Side-chain requirements of a minibinder against a MaoC-like protein

The starting design was a 64-residue minibinder that lay across several strands and the neighbouring loops of its target, a MaoC-like domain-containing protein from Actinomycetes. All structures and binding effects described here came from computed models of the complex and were not measured.

Target sequence: MPRAFEDFRIGDVFDLGARKVTHEEIVRFAREYDPQPRHLGGGDLIASGWHVTAMFMRLYADEVLRHADAEVSPGVDELRWLRPVRPGDVLTGRVTVLGAAASLTRPDCGVLQQRGEFLDQEDRPVMRVVLYGLMRRRGS

Starting binder sequence: MKEVNLDEVLSKLNVEFAEAIKAQVQSGAAPVSRFEDSKENAYELRKEGGKLKLYKLPYGVASQ

Modelled complex:
Amino acid sequence: MPRAFEDFRIGDVFDLGARKVTHEEIVRFAREYDPQPRHLGGGDLIASGWHVTAMFMRLYADEVLRHADAEVSPGVDELRWLRPVRPGDVLTGRVTVLGAAASLTRPDCGVLQQRGEFLDQEDRPVMRVVLYGLMRRRGS
Amino acid sequence: MKEVNLDEVLSKLNVEFAEAIKAQVQSGAAPVSRFEDSKENAYELRKEGGKLKLYKLPYGVASQ
């Protein structure tokens, strides 16, 4: 059964698992979406911040949204890229539920405030975002 | 807990969430509600004397 709005509790932590970053994917993303020399191999290669965000979003979709009765998100408050990401890095995703309220504009839903994080293999923060999930209420 | 300016803090959040959390505290559906800003500051919203009051917590909402 998918998780309804009421099944999310403030302070809940969802471990999104980890993923390894490859040289090939960094260049591939950059060619399509962010073709700057630093993301294409012109020196010390680092991933585009938008690529890091997309990698996080994939883990979040697979580990939280797939198992929840989710609707289209109303957005984010702040996205920060805190450390460069390089080939061979292992990024571990985590979501923490920070706040929750019944939606005024979508009465069949609640709004979850969440902190999303990527940490590297040394547990250093790489990316942080405050994001909002719109989840259907039970029996809606 | 230190009282802080409600409008100043909420203006920095997603507007739909900010309005929803105010409404649930005002109505009493969730008379005490917690949330964070984007800088990991935690807050508690309550109704006192018919008015909404916002307090900064010394630690995050997930802390024990």

The binder's second helix set Phe17, Ala23 and Gln24 against the target, between Gly99 and Tyr132 in sequence. Binder Asn14 hydrogen-bonded to target Pro74 and Asp77, while Glu36, Ser38, Lys39 and Glu40 faced a charged surface including target Glu78, Arg80 and Arg115. Each variant was built on and compared with the incumbent, the best design up to that point. Mutations always refer to the binder.

The first variant combined Leu13Lys, Ser38Phe and Lys39Asn. Leu13 had only grazed the target, Ser38 hydrogen-bonded to target Glu78, and Lys39 paired with Glu78 while lying near the similarly charged Arg80. Predicted binding was improved, and all three mutations entered the incumbent. Lys13 formed a salt bridge with target Asp77, and Phe38 lay against Glu78, Arg80, Arg128 and Val130, its backbone bonding to Arg128. Asn39 made no lasting contact. The new ion pair, greater burial and relief of repulsion may each have contributed.

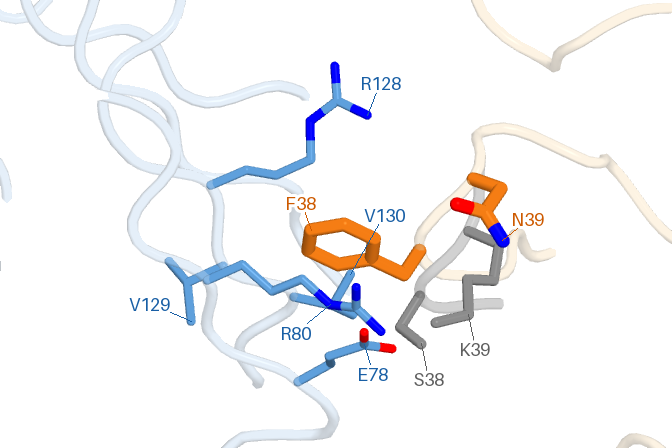
Ser38Phe and Lys39Asn near target Glu78, Arg80, Arg128 and Val130, with old side chains gray, new ones orange and target residues blue. Only one of the repeated predictions is pictured each time, with dashes for its possible hydrogen bonds; the text follows the consensus of the predictions, so the two can differ.

Asn14Ser, Glu16Gln and Phe38Ala were then introduced together. Besides the contacts of Asn14 and Phe38, these put at stake the hydrogen bonds from Glu16 to target Ser103 and Thr105. Computed binding went down sharply. The binder could not be placed reliably, so loss of the ring at position 38 was only one plausible cause.

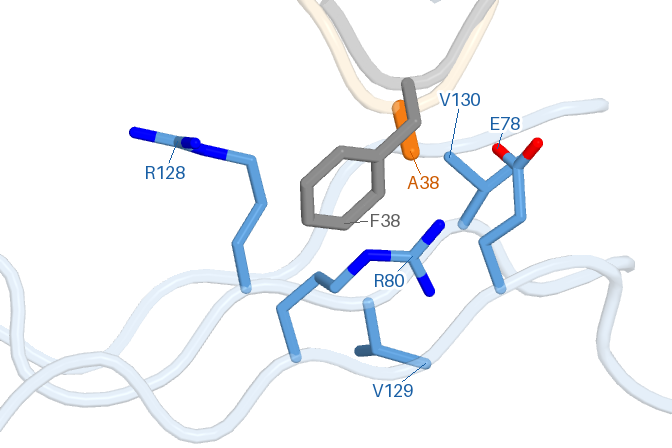
Phe38Ala beside target Glu78, Arg80, Arg128 and Val130.

Another variant carried Val32Leu, Phe38Ser and Val61Pro. Val32 had no regular partner, Phe38 covered the patch around target Val130, and Val61 rested on target Ile10 and Leu98. The modelled interface deteriorated greatly. Ser38 hydrogen-bonded to Glu78 and Arg80 but reached neither Arg128 nor Val130, and Leu32 and Pro61 made no persistent contact. The polar bonds apparently could not offset the nonpolar contact lost at the two sites.

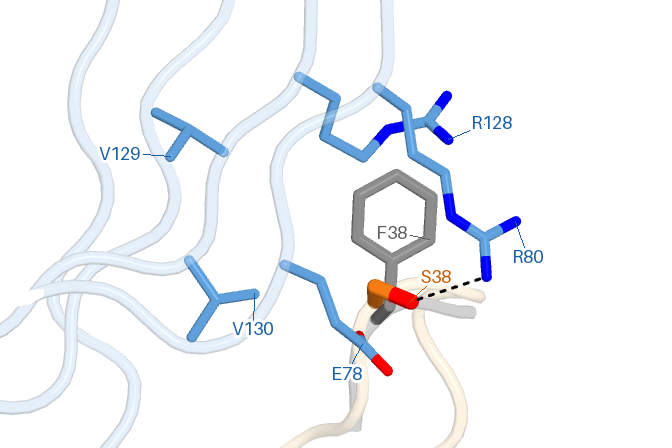
Phe38Ser with target Glu78, Arg80, Arg128 and Val130.

Asn14Ile, Phe17Met and Phe38Lys replaced the asparagine by target Pro74 and both interface phenylalanines, of which Phe17 had lain against target Gly99, Ala100, Val111, Gln113 and Tyr132. This was a much poorer predicted binder. No trustworthy arrangement emerged; removing both rings probably cost too much buried surface, though the effects could not be separated.

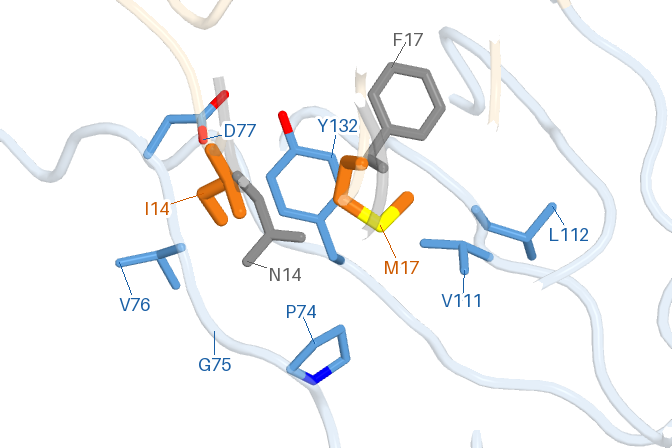
Phe17Met and Asn14Ile, laid onto the earlier design's pose, near target Pro74, Asp77, Val111 and Tyr132.

Ala23Phe, Arg34Phe and Glu40Asn came next. Ala23 had touched target Leu104, Arg34 had skirted Ile10, Leu98 and Gly99, and Glu40 had lain against Arg115 and formed a salt bridge with Arg128. Predicted affinity decreased substantially. Phe23 met Leu104, Phe34 met Ile10 and Asn40 bonded to Arg115, but the salt bridge and the backbone bond from Phe38 to Arg128 disappeared. The added bulk may have disturbed the fit.

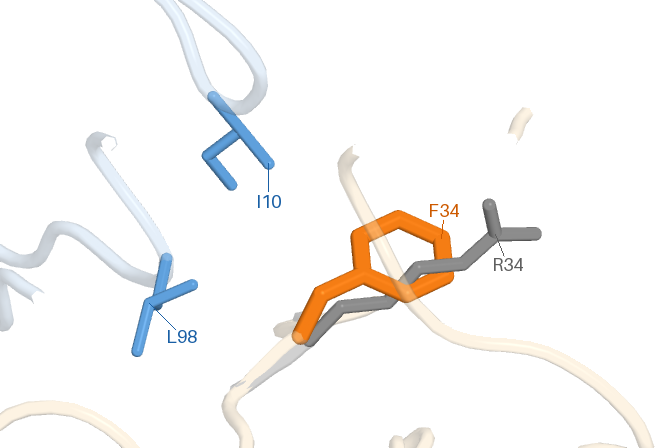
Arg34Phe beside target Ile10 and Leu98.

Phe17Leu, made alone, altered the side chain lying between target Gly99, Val111 and Tyr132. Predicted binding was severely reduced, and the model no longer settled on a dependable complex. Since leucine is also hydrophobic, the site seemed to need the size or flat shape of the ring.

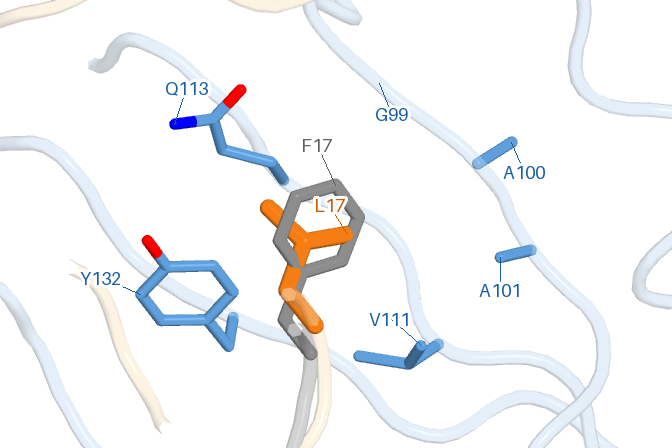
Phe17Leu among target Gly99, Ala100, Val111, Gln113 and Tyr132.

Phe35Met changed a strand residue that only brushed target Leu98 and Gln113. Computed binding went down. Met35 was equally peripheral, yet Glu40 no longer lay against target Arg128, and Val61 left Ile10 and Leu98. Phe35 may therefore have helped to position other binder residues.

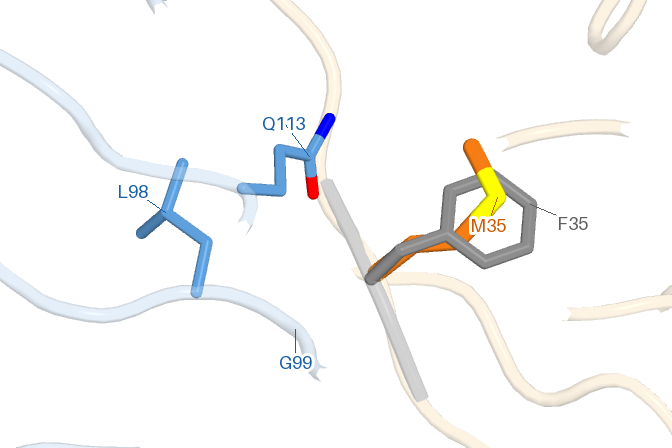
Phe35Met near target Leu98, Gly99 and Gln113.

Glu19Asp, Phe38Tyr and Glu40Pro combined a change at the fringe of target Leu104 with changes to both residues contacting target Arg128. The variant proved a far poorer predicted binder. Asp19 stayed marginal, and Tyr38 kept the ring contacts without the backbone bond. Pro40 lost the salt bridge and scarcely reached Arg115. Proline, which lacks an amide hydrogen, may have distorted the strand, so the tyrosine could not be judged alone.

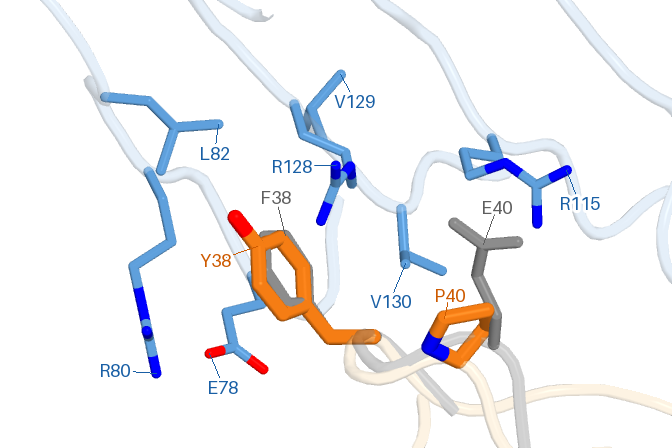
Phe38Tyr and Glu40Pro with target Glu78, Arg80, Arg115, Arg128 and Val130.

Lys13Leu, Phe17Ile and Glu40His replaced the salt-bridge partners of target Asp77 and Arg128, along with the ring against Val111 and Tyr132. Predicted affinity decreased steeply. The binding geometry was left uncertain. Given the result with leucine, an aliphatic residue at position 17 might have been sufficient cause.

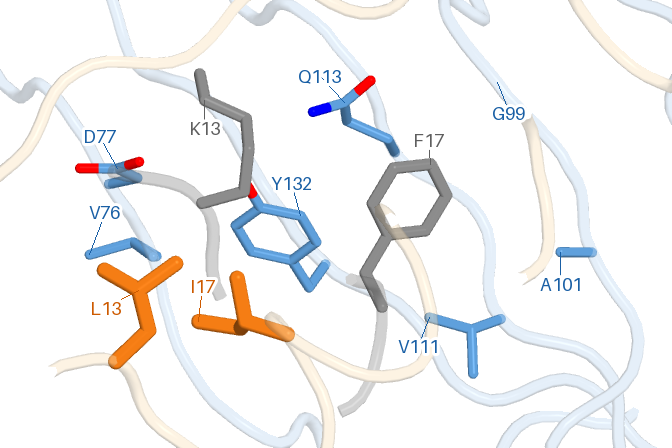
Phe17Ile and Lys13Leu near target Asp77, Val111, Gln113 and Tyr132.

Glu40Arg reversed the charge of the residue that lay along target Arg115 and paired with Arg128. Predicted binding was essentially unchanged, and the incumbent was retained. Arg40 came near the positive charges of Arg94, Arg115 and Arg128, but still lay along Arg115 and found a salt bridge with target Glu117. The new pairing presumably compensated, although Phe38 lost its backbone bond.

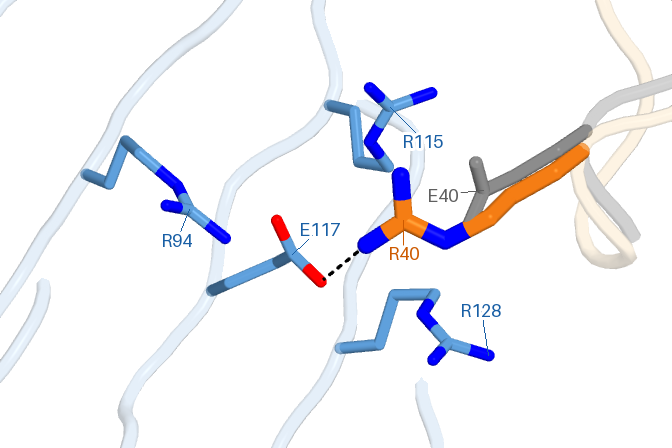
Glu40Arg among target Arg94, Arg115, Glu117 and Arg128.

Phe38His placed a different ring where phenylalanine had contacted target Glu78, Arg80, Arg128 and Val130. The modelled interface deteriorated markedly. His38 touched Glu78 and hydrogen-bonded to Arg80 but, like serine, missed Arg128 and Val130. This single mutation suggested that the patch favored a large nonpolar face, able to cover valine and the hydrocarbon stems of charged side chains.

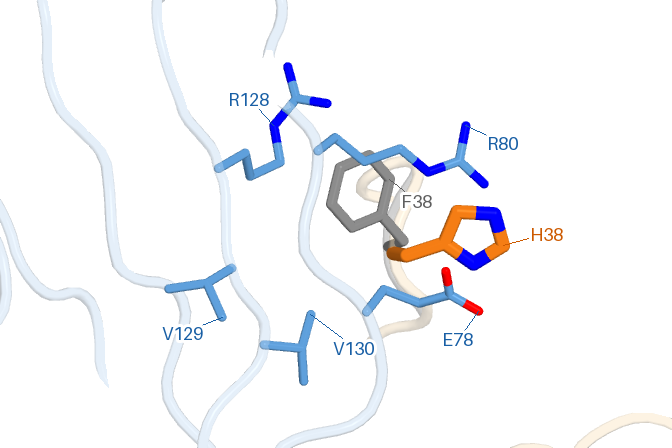
Phe38His beside target Glu78, Arg80, Arg128 and Val130.

Glu36Arg altered a strand residue that touched target Leu98, bonded through its backbone to Gln113 and formed a salt bridge with Arg115. Computed binding went down a long way. Arg36 kept the Leu98 and Gln113 contacts but lost the ion pair, and the grip of Phe38 and Glu40 on Arg128 loosened. Although Glu40 now paired with Arg115, the negative charge seemed to be needed at position 36 itself.

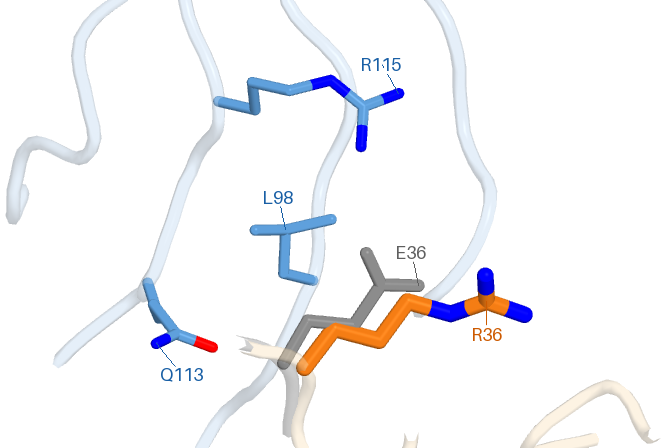
Glu36Arg with target Leu98, Gln113 and Arg115.

Arg34Asn shortened a side chain at the margin of target Ile10, Leu98 and Gly99. Predicted binding was reduced. Asn34 made the same faint contacts, which left the result unexplained locally, though binder Glu16, Gln24 and Val61 lost interactions elsewhere.

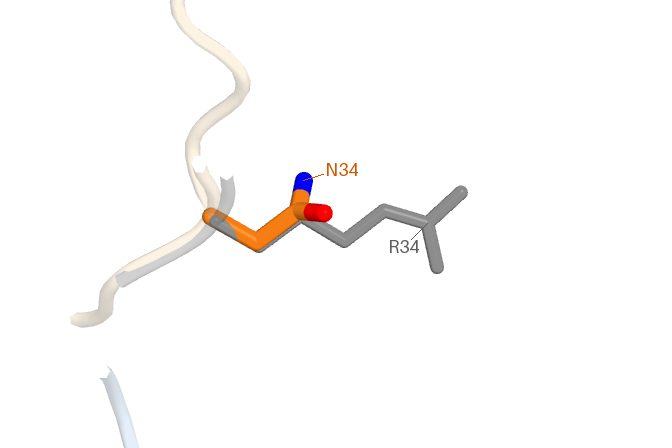
Arg34Asn, with no target residue close enough to be drawn.

Ala23Gly removed the methyl group that touched target Leu104. Predicted affinity stayed about level, and the mutation was not kept. Gly23 lost that contact, while binder Glu16 and Ala20 gained contacts with target Pro74 and Ala101. The methyl was apparently dispensable or readily compensated.

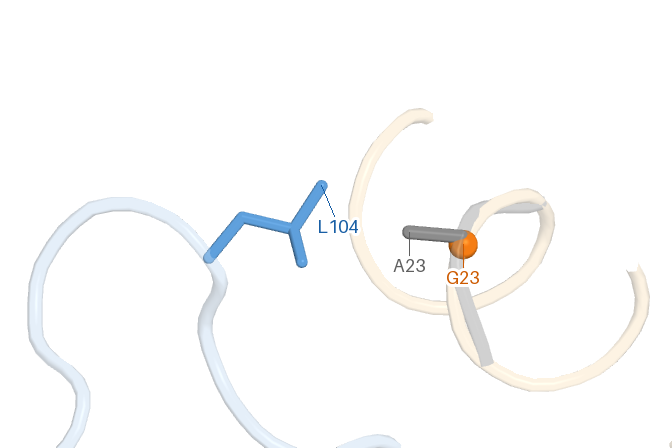
Ala23Gly beside target Leu104.

Phe35Val returned to the residue bordering target Leu98 and Gln113. Here predicted binding was greatly reduced. Val35 only grazed Gln113, the backbone bond from Phe38 to target Arg128 was lost, and so was the bond from Gln24 to target Ala102. As with methionine, the damage appeared elsewhere, consistent with a supporting role for the ring.

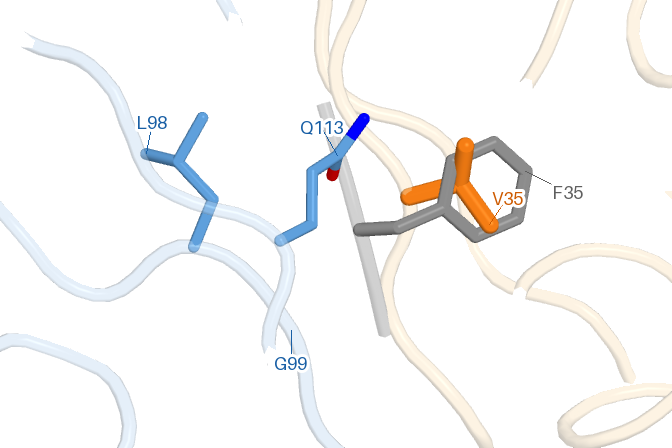
Phe35Val near target Leu98, Gly99 and Gln113.

Lys13Arg kept the charge of the residue that lay against target Asp77 and paired with it. Predicted affinity increased greatly, and this variant became the incumbent. Arg13 retained those contacts and added a salt bridge to target Glu78. Its longer side chain and broad guanidinium group probably let it engage both carboxylates together.

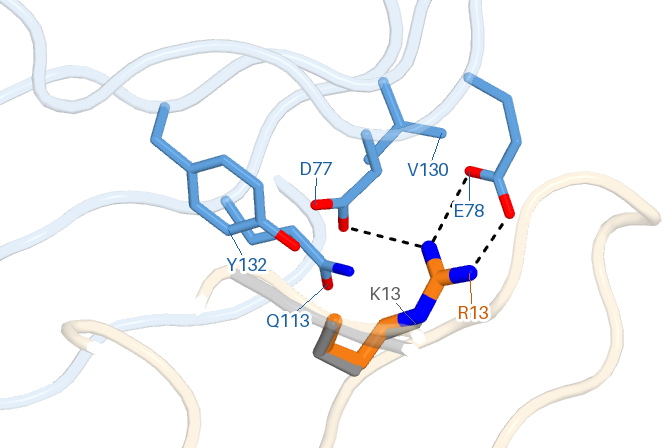
Lys13Arg with target Asp77, Glu78, Gln113, Val130 and Tyr132.

Asn14Leu replaced a residue that touched target Tyr132 and hydrogen-bonded to the Pro74 backbone and, through its own backbone, to Asp77. Computed binding hardly moved, so Asn14 stayed. Leu14 preserved the Asp77 bond and nestled against Pro74 and Tyr132, apparently trading a hydrogen bond for nonpolar contact of similar worth.

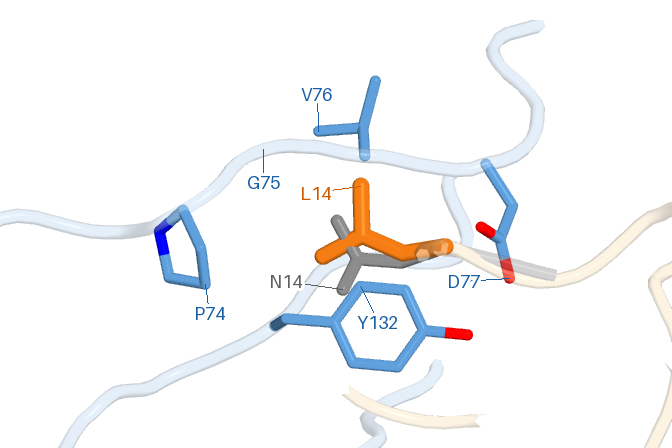
Asn14Leu beside target Pro74, Asp77 and Tyr132.

Glu16Asp, Phe17Tyr and Ile21Leu all fell in the second helix. In this incumbent Glu16 only brushed target Pro74 and Thr105, and Ile21 brushed Ala101, whereas Phe17 lay firmly against Val111 and its neighbours. The modelled interface deteriorated severely. Tyr17 kept the ring's contacts, reached Ala101 and bonded to the Ala100 backbone, while Asp16 and Leu21 remained marginal. These contacts did not explain the loss, although burying a hydroxyl or weakening the helix with aspartate could have played a part.

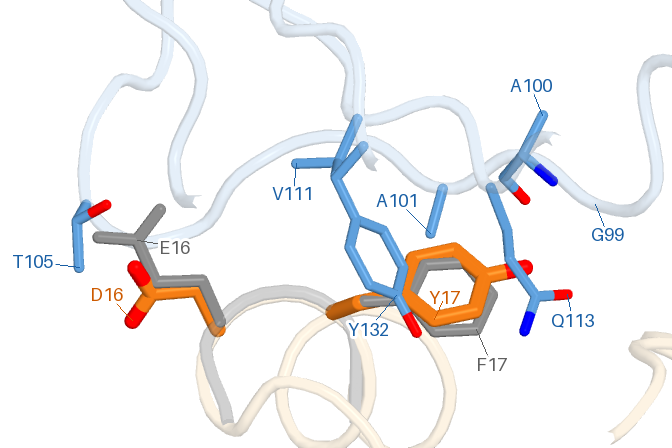
Phe17Tyr and Glu16Asp near target Ala100, Ala101, Thr105, Val111 and Tyr132.

The best design overall was the Lys13Arg variant, which differed from the start by Leu13Arg, Ser38Phe and Lys39Asn. It was a far better predicted binder than the starting design, and its interface was modelled with confidence.

Final binder sequence: MKEVNLDEVLSKRNVEFAEAIKAQVQSGAAPVSRFEDFNENAYELRKEGGKLKLYKLPYGVASQ

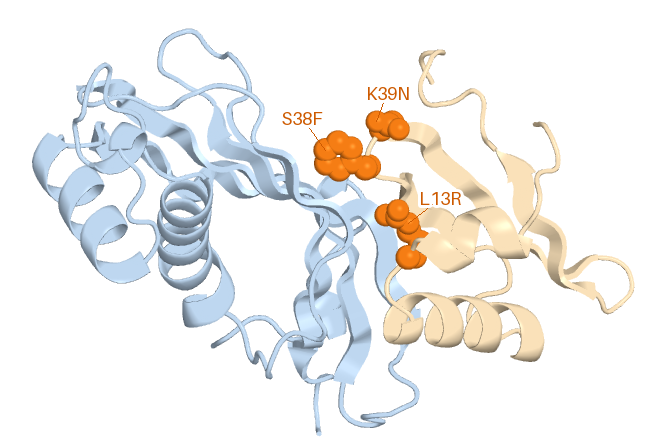
The final complex, with the target pale blue, the binder pale orange and the side chains that differ from the start as orange spheres.

Taken together, the predictions favored two phenylalanines on the binder, one at position 17 against target Gly99, Val111 and Tyr132, and one at position 38 over Arg128 and Val130. They also favored arginine at position 13 to span target Asp77 and Glu78, and glutamate at position 36 opposite Arg115. Gln24, which bonded to the backbone of target Ala100 and Ala102, was never varied. There was more latitude at position 14 (asparagine or leucine), position 23 (alanine or glycine) and position 40 (glutamate or arginine, each finding an opposite charge). The models argued against aliphatic residues at position 17, smaller or polar ones at 38 and a positive charge at 36. They also discouraged replacing Arg34 or Phe35, which mattered to predicted binding despite having little direct contact with the target.